Interviewer: The target is bacterial single-stranded DNA-binding protein: MYINKAMVYGNLTRDPEMKALPSGQQVTSFSLATNRVWKDKSGAKQESVDYHNIVMFAKLAELAAQYLKKGSAVFIEGRMQTRSWDDPTGKKYRTEIIADTMQFGPRASGATASGGYTQATSSKGSAVPAHEPLETIEYPEEDINPDDIPF

The starting nanobody, numbered sequentially, is: EVQLVESGGGLVQPGGSLRLSCAASRFISDFLFMYWVRQAPGKGLEWVSEIDQDGSSTKYPDSVKGRFTISRDNAKNTLYLQMNSLRPEDTAVYYCAAFQFVHDGSSVSYFDYRGQGTLVTVSS

Folding the sequences together gives this model.
């Protein structure tokens, strides 16, 4: 058959944009930034950023709009879809990732947008109920059976 | 700016058929979703059909399922609604609509446009 899969992990550049259509279909979109850092042959640090247009529907769209904000870390797996249109300067193209699954990364709030992460290790016994679990969200109606995917 | 122009409405007897058209006049059809809504006299808007960008998914409420068919012609950038087995309760102004996200750099917004409507009257 054919394979069309995309996987990206990065940070939202802005809060998600969500819309509910008259049919009850929920759609959410956001831009996700991914960084690549390496050293070249001279030892100099190099860095690039790519932006990915993410679109999601239904329950994923609802959860994204509810839980993600600018700076949130998220893992997205889905398929690429390219759309095109004509305008006065010629035919244009845009590729979007249509999400199949979403997994939240560590909460950037970390905790607290206070200006100082003074390491809060404060004193002992300070039972801060702090834990930033990664959450995997899977929906029954769109599951992809792992046994159906070669890799 | 996107302009949507509906046509094909008219008077038809119960049990008859009608095909509505919606032309997108200044933009290529690049919408994530296109859909039809209708407004019967004295009532609010009711969704009656939805089609995704490539036509692979169509949706209908139970009130029209099996009687109405949404389709699109990519070459003419035109959306259609084939209405069969029409009933008096299908009498309404039918509106074409389109939705898409707009990405500009790191910014996302959307547009959701609706045409002026075309009147369908089902009456004996």
């Amino acid at each position: 058959m054919y394979i069309n899969k995309a996987m990206v992990y990065g940070n939202l550049t802005r809060d998600p944009e969500m819309k509910a259509l008259p049919s009850g279909q929920q759609v959410t979109s956001f831009s996700l930034a991914t960084n690549r850092v390496w050293k070249d042959k001279s030892g100099a640090k190099q860095e690039s950023v790519d932006y990915h247009n993410i679109v999601m529907f239904a329950k994923l769209a609802e959860l994204a709009a509810q839980y993600l904000k600018k700076g949130s870390a998220v893992f997205i797996e889905g398929r690429m879809q390219t759309r095109s249109w004509d305008d006065p300067t010629g035919k244009k193209y845009r590729t979007e990732i249509i999400a199949d699954t979403m997994q939240f990364g560590p909460r950037a709030s970390g905790a607290t947008a206070s200006g100082g992460y003074t390491q809060a290790t404060s004193s002992k016994g300070s039972a801060v109920p702090a834990h930033e679990p990664l959450e995997t969200i899977e929906y029954p109606e769109e599951d992809i059976n792992p046994d159906d995917i070669p890799f | 700016e996107v302009q949507l122009v509906e046509s094909g409405g008219g008077l038809v007897q119960p049990g008859g058929s009608l095909r509505l058209s919606c032309a997108a006049s200044r933009f290529i059809s690049d919408f994530l979703f296109m859909y039809w809504v209708r407004q019967a006299p004295g009532k609010g808007l009711e969704w009656v059909s939805e089609i995704d960008q490539d036509g692979s998914s169509t949706k209908y409420p139970d009130s029209v399922k099996g009687r109405f068919t949404i389709s699109r012609d990519n070459a003419k950038n035109t959306l259609y609604l084939q209405m069969n087995s029409l009933r008096p309760e299908d009498t309404a102004v039918y509106y074409c609509a389109a939705f898409q996200f707009v990405h500009d750099g790191s910014s996302v917004s959307y547009f959701d446009y609706r045409g002026q409507g075309t009147l369908v009257t089902v009456s004996s």

Designer: Every structure and effect on binding here is computed, not measured.

Interviewer: What comes of isoleucine in place of the binder's Phe101, tryptophan in place of His103 and leucine in place of Tyr110?

Designer: Predicted affinity is lower. The original CDR3 residues touch target Glu17, Ser29 and Arg94, among others. The variant has no reliable pose, so the cause is unclear.

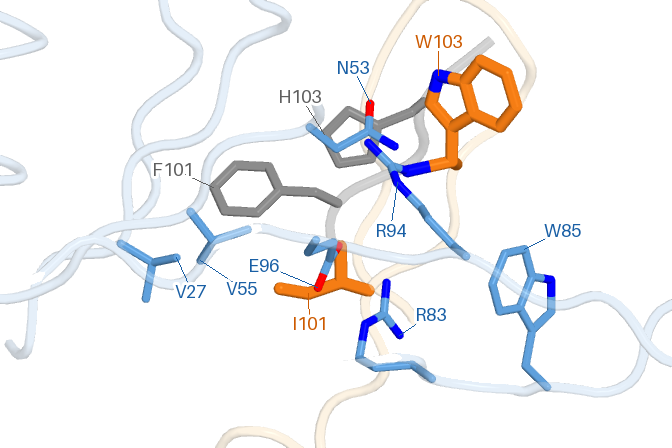
Tryptophan in place of His103 and isoleucine in place of Phe101 near target Val55 and Arg94, with old side chains gray, new ones orange and target residues blue. The close-ups each come from a single predicted structure, whose polar contacts are dashed; the text follows the consensus of the predictions, so the two can differ.

Interviewer: And leucine in place of Ile28, arginine in place of His103 and aspartate in place of Ser107?

Designer: Predicted affinity is much lower. His103 hydrogen-bonds to target Ser29, Ser107 touches target Arg14, and Ile28 has no steady contact. Their replacements cannot be placed confidently.

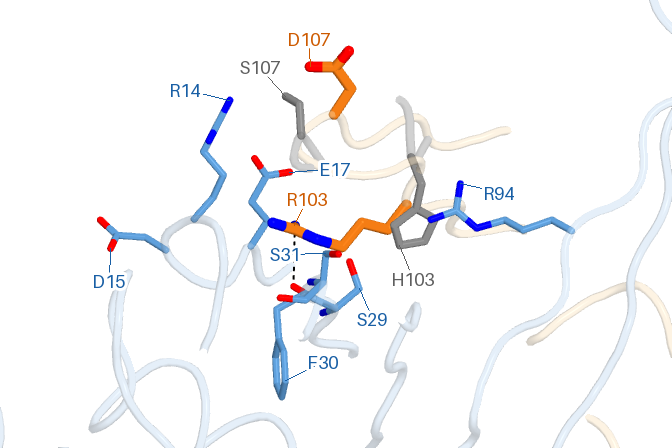
Arginine in place of His103 and aspartate in place of Ser107, near target Arg14 and Ser29.

Interviewer: Arginine in place of Phe99, glycine in place of Ser107 and asparagine in place of Asp112?

Designer: This variant has lower predicted affinity. Its pose is uncertain, but it removes the acid paired with target Lys19 and may bring positive charge near that lysine.

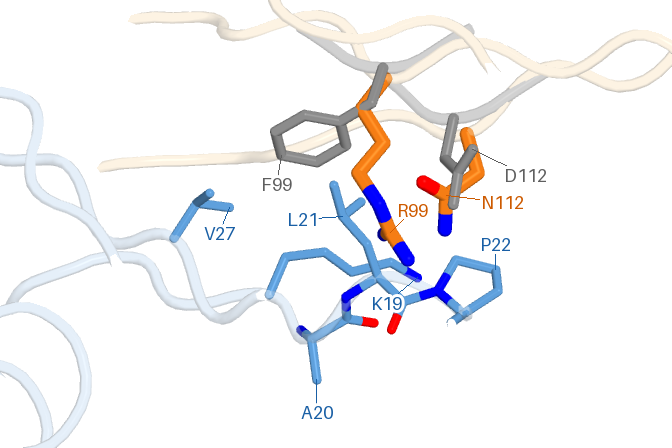
Arginine in place of Phe99 and asparagine in place of Asp112, overlaid on the incumbent's pose near target Lys19.

Interviewer: Tryptophan in place of Gln100, with asparagine in place of Phe101?

Designer: Predicted affinity is lower. Phe101 lies against target Val27 and Val55, which polar asparagine may suit poorly, though no dependable pose confirms this.

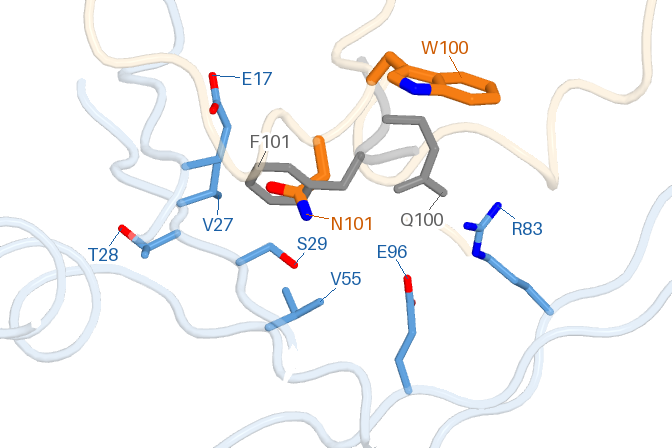
Asparagine in place of Phe101 and tryptophan in place of Gln100, overlaid on the incumbent's pose near target Val55 and Arg83.

Interviewer: What about asparagine in place of Gln53, histidine in place of Phe101 and glutamine in place of His103?

Designer: Far lower predicted affinity follows. Gln53 only grazes the target, so disturbing the extensive contacts at 101 and 103 seems likelier to matter. The new geometry is unresolved.

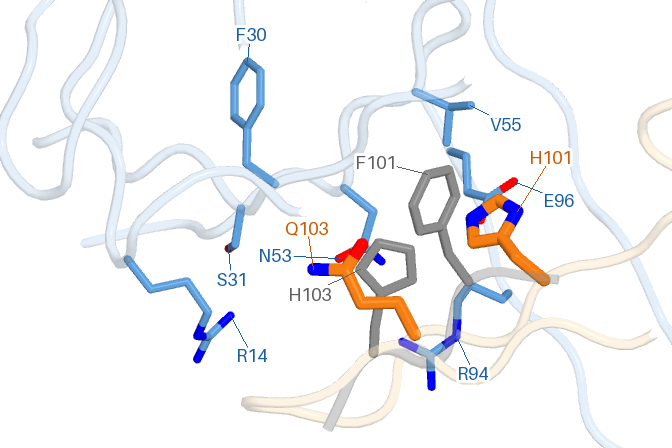
Glutamine in place of His103 and histidine in place of Phe101, near target Asn53 and Val55.

Interviewer: Isoleucine in place of Leu32, phenylalanine in place of Tyr35 and valine in place of Ser106?

Designer: Predicted affinity comes out lower. The originals meet target Phe57, Pro22 and Thr13 respectively; without a trustworthy pose, I cannot say which contact suffers.

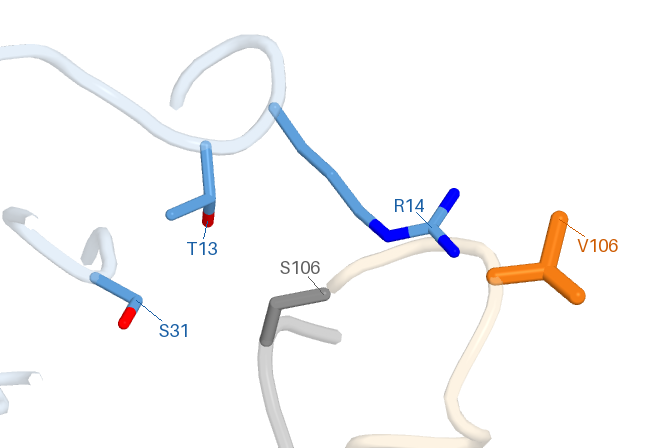
Valine in place of Ser106, overlaid on the incumbent's pose near target Thr13.

Interviewer: Just arginine in place of His103 and aspartate in place of Ser107?

Designer: Predicted affinity is lower, though less severely than with Leu28 included. The pose remains uncertain, and contacts don't explain the difference.

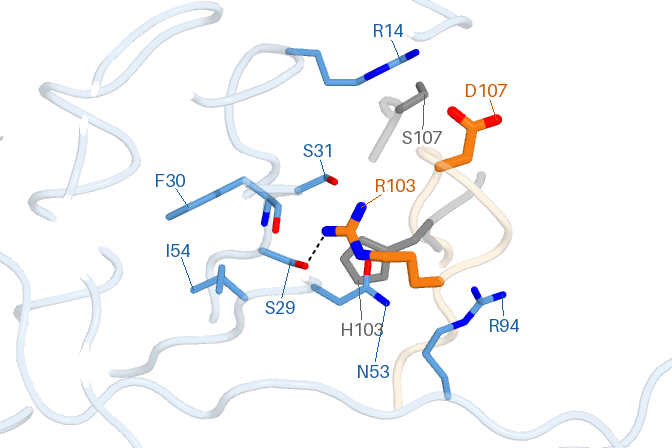
Arginine in place of His103 and aspartate in place of Ser107, near target Arg14 and Asn53.

Interviewer: Isoleucine in place of Phe101, aspartate in place of Ser106 and leucine in place of Tyr110?

Designer: Predicted affinity is higher, making this the incumbent. Asp106 adds a salt bridge to target Arg14, and Leu110 adds contact with target Met18. Ile101 covers less surface but keeps the backbone hydrogen bond to target Arg83. The charge pair plausibly helps, though no edit is isolated.

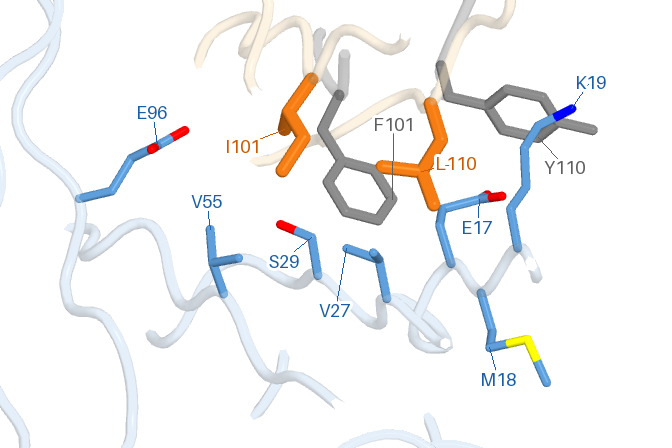
Isoleucine in place of Phe101 and leucine in place of Tyr110, near target Met18 and Val55.

Interviewer: Phenylalanine in place of Leu32, with arginine in place of His103?

Designer: Predicted affinity is much higher, and both edits carry forward. Phe32 reaches beyond target Phe57 to Val55 and Arg83. Arg103 trades histidine's hydrogen bonds to target Asn53 and Glu96 for one to Ser29 and a salt bridge with Glu96, despite the target's nearby Arg83 and Arg94. Either edit, or both, could be responsible.

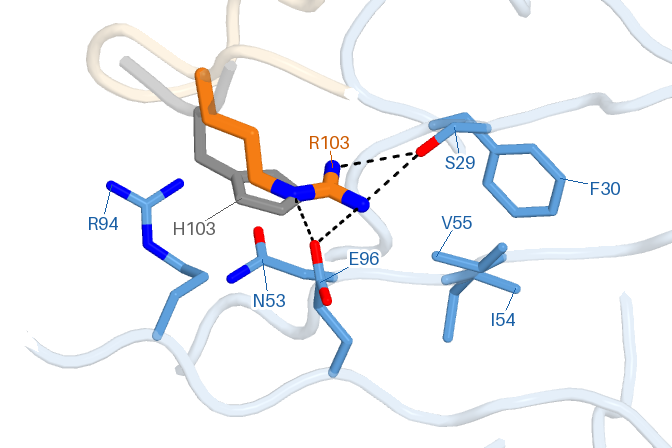
Arginine in place of His103, near target Ser29, Arg94 and Glu96.

Interviewer: How does proline in place of Phe32 fare?

Designer: Its predicted affinity is far lower. No convincing pose emerges, but proline removes the aromatic ring lying against target Val55, Phe57 and Arg83, and may distort CDR1.

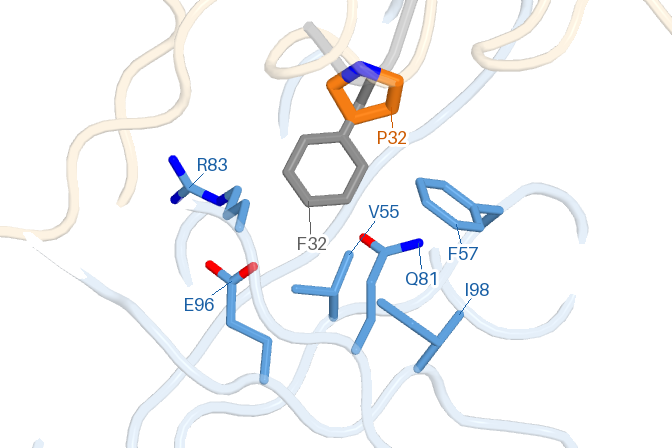
Proline in place of Phe32, overlaid on the incumbent's pose near target Val55 and Phe57.

Interviewer: Tyrosine in place of Arg103, asparagine in place of Asp106 and valine in place of Leu110?

Designer: Predicted affinity is much lower. The charges pairing with target Glu96 and Arg14 both disappear, a plausible cost, although the new arrangement is uncertain.

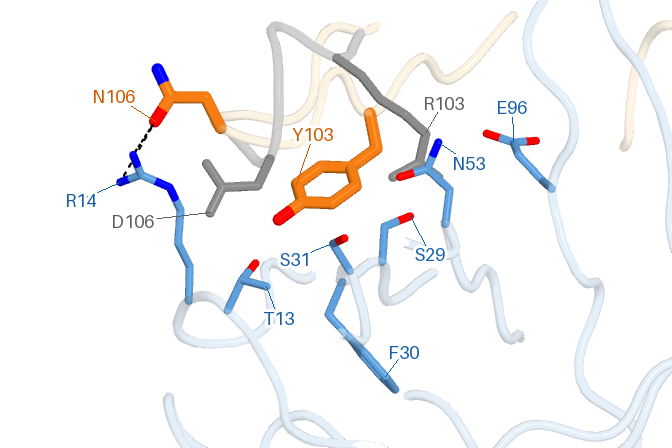
Tyrosine in place of Arg103 and asparagine in place of Asp106, near target Arg14 and Glu96.

Interviewer: Asparagine in place of Arg103, threonine in place of Ser107 and isoleucine in place of Val108?

Designer: Together they give far lower predicted affinity. Asn103 still bonds to target Ser29 but loses Glu96 and the packing against Arg94. That may outweigh Ile108's added contact with Ser29, while Thr107, like serine, merely brushes target Arg14.

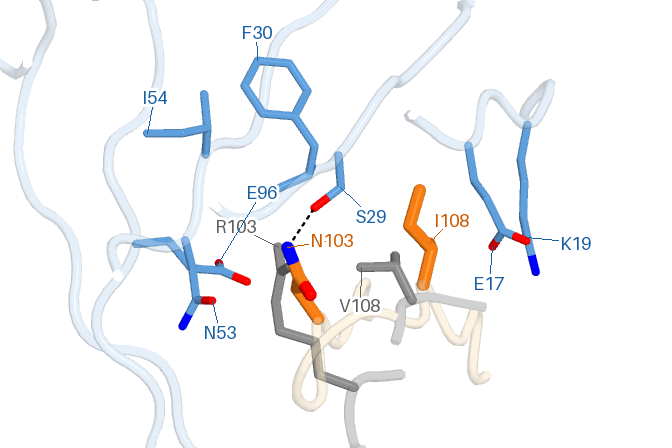
Asparagine in place of Arg103 and isoleucine in place of Val108, near target Ser29 and Glu96.

Interviewer: And tryptophan in place of Arg103?

Designer: Predicted affinity is higher, so this becomes the incumbent. Tryptophan keeps contact with target Asn53 and Arg94, adds Phe30, Ser31 and Trp85, and replaces the Glu96 salt bridge with a hydrogen bond. Broader packing without charge repulsion probably helps. Trp103 also appears in an earlier losing variant, so the accompanying residues seem to matter.

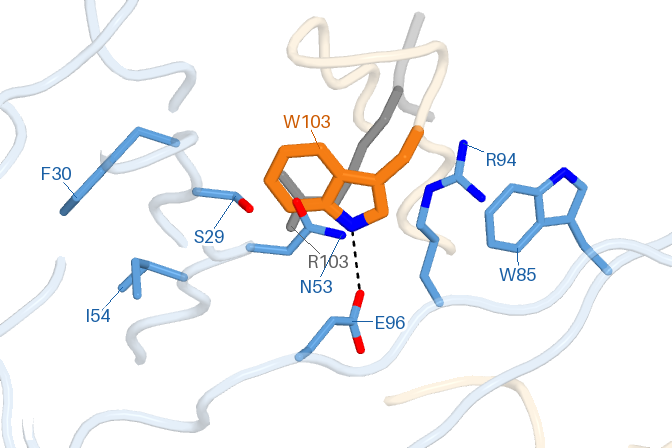
Tryptophan in place of Arg103, near target Phe30, Trp85 and Glu96.

Interviewer: Tyrosine in place of Val108?

Designer: Predicted affinity is much lower. Tyrosine retains valine's contacts with target Glu17 and Ser29 and adds Arg14, Asp15 and Phe30. However, binder Asp106 loses its hydrogen bond to target Thr13 and its packing on Thr13 and Arg14, suggesting that the ring crowds a useful neighbour.

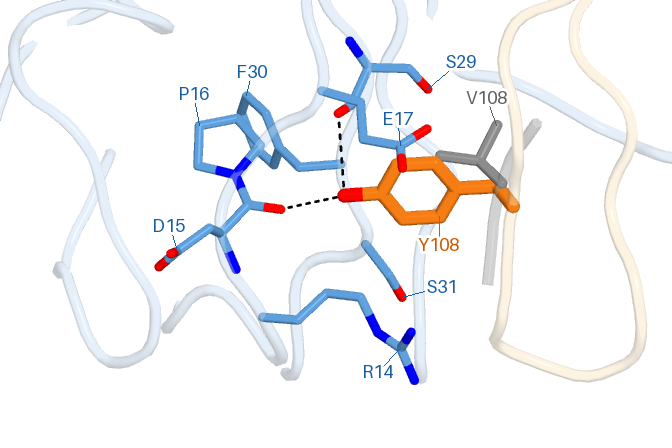
Tyrosine in place of Val108, near target Arg14, Glu17 and Ser29.

Interviewer: What about glutamate in place of Phe33?

Designer: That leaves predicted affinity far lower. Phe33 covers target Leu21, Gln25, Val27 and Phe57, a mostly hydrophobic patch where burying a charge is probably costly. Glutamate's own placement is unreliable.

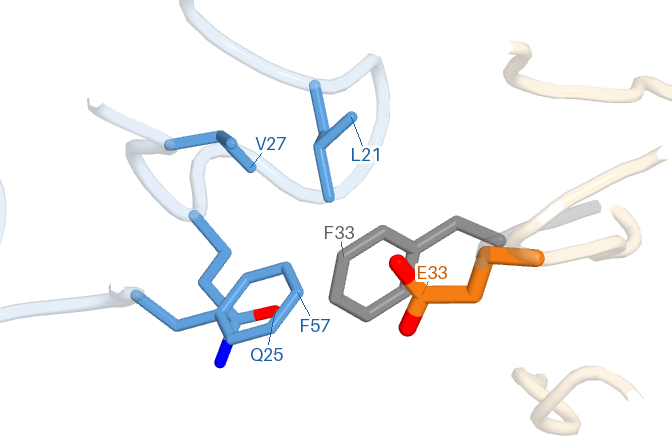
Glutamate in place of Phe33, near target Leu21, Val27 and Phe57.

Interviewer: Valine in place of Ile101, with glutamate in place of Asp112?

Designer: Predicted affinity is much lower. The pose shifts, Val101 no longer rests against target Val55, and Glu112 loses the salt bridge to target Lys19. Side-chain length apparently matters at one or both positions.

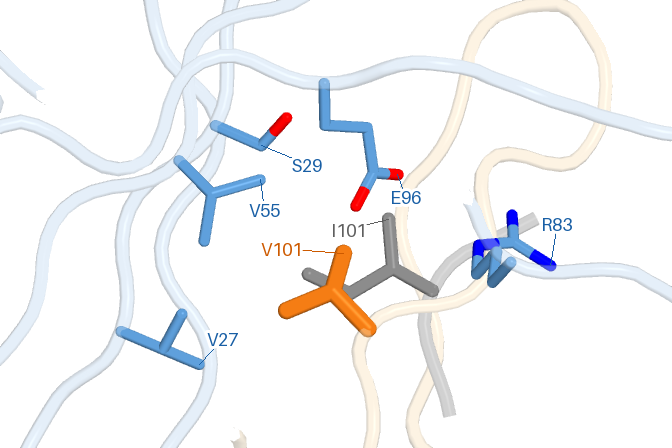
Valine in place of Ile101, near target Val55 and Arg83.

Interviewer: Glutamate in place of Gly105, with phenylalanine in place of Asp112?

Designer: The pair has lower predicted affinity. Position 105 hardly meets the target either way. Phe112 touches target Pro22 but gives up the Lys19 salt bridge, probably a poor exchange.

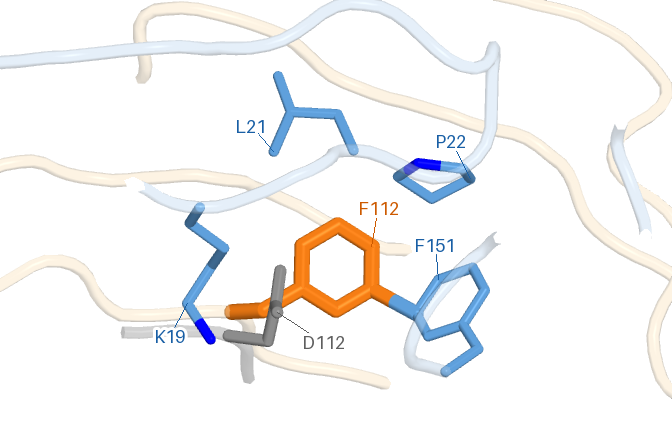
Phenylalanine in place of Asp112, near target Lys19 and Pro22.

Interviewer: Which design ranks best overall?

Designer: The incumbent, carrying Phe32, Ile101, Trp103, Asp106 and Leu110, with far higher predicted affinity than the start: EVQLVESGGGLVQPGGSLRLSCAASRFISDFFFMYWVRQAPGKGLEWVSEIDQDGSSTKYPDSVKGRFTISRDNAKNTLYLQMNSLRPEDTAVYYCAAFQIVWDGDSVSLFDYRGQGTLVTVSS

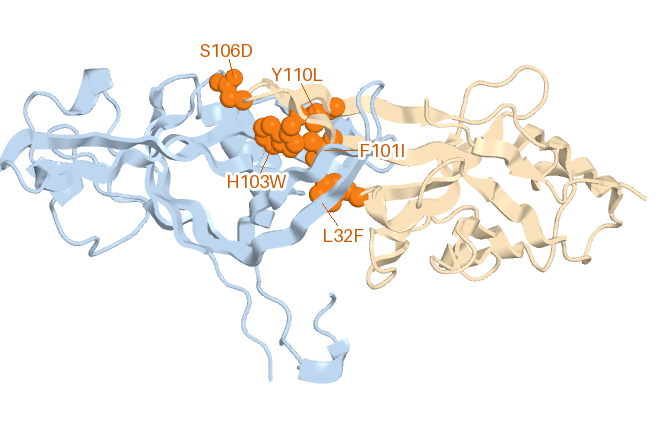
The whole final complex, with the target pale blue, the binder pale orange and side chains differing from the start as orange spheres.

Interviewer: What does this target want from a binder?

Designer: The predictions favor aromatic rings at binder positions 32 and 33, around target Phe57, and tryptophan at 103, combining broad packing with a hydrogen bond to target Glu96. With less certainty, since those edits come in groups, they favor hydrophobic Phe99 and Ile101 against the target's strands, and aspartates at 106 and 112 pairing with target Arg14 and Lys19.

They disfavor proline at 32, an acid at 33 and a bulky ring at 108, where compact valine fares better. Even conservative edits deserve caution if they sacrifice packing or a salt bridge, and extra contacts may not pay when a neighbour loses its own.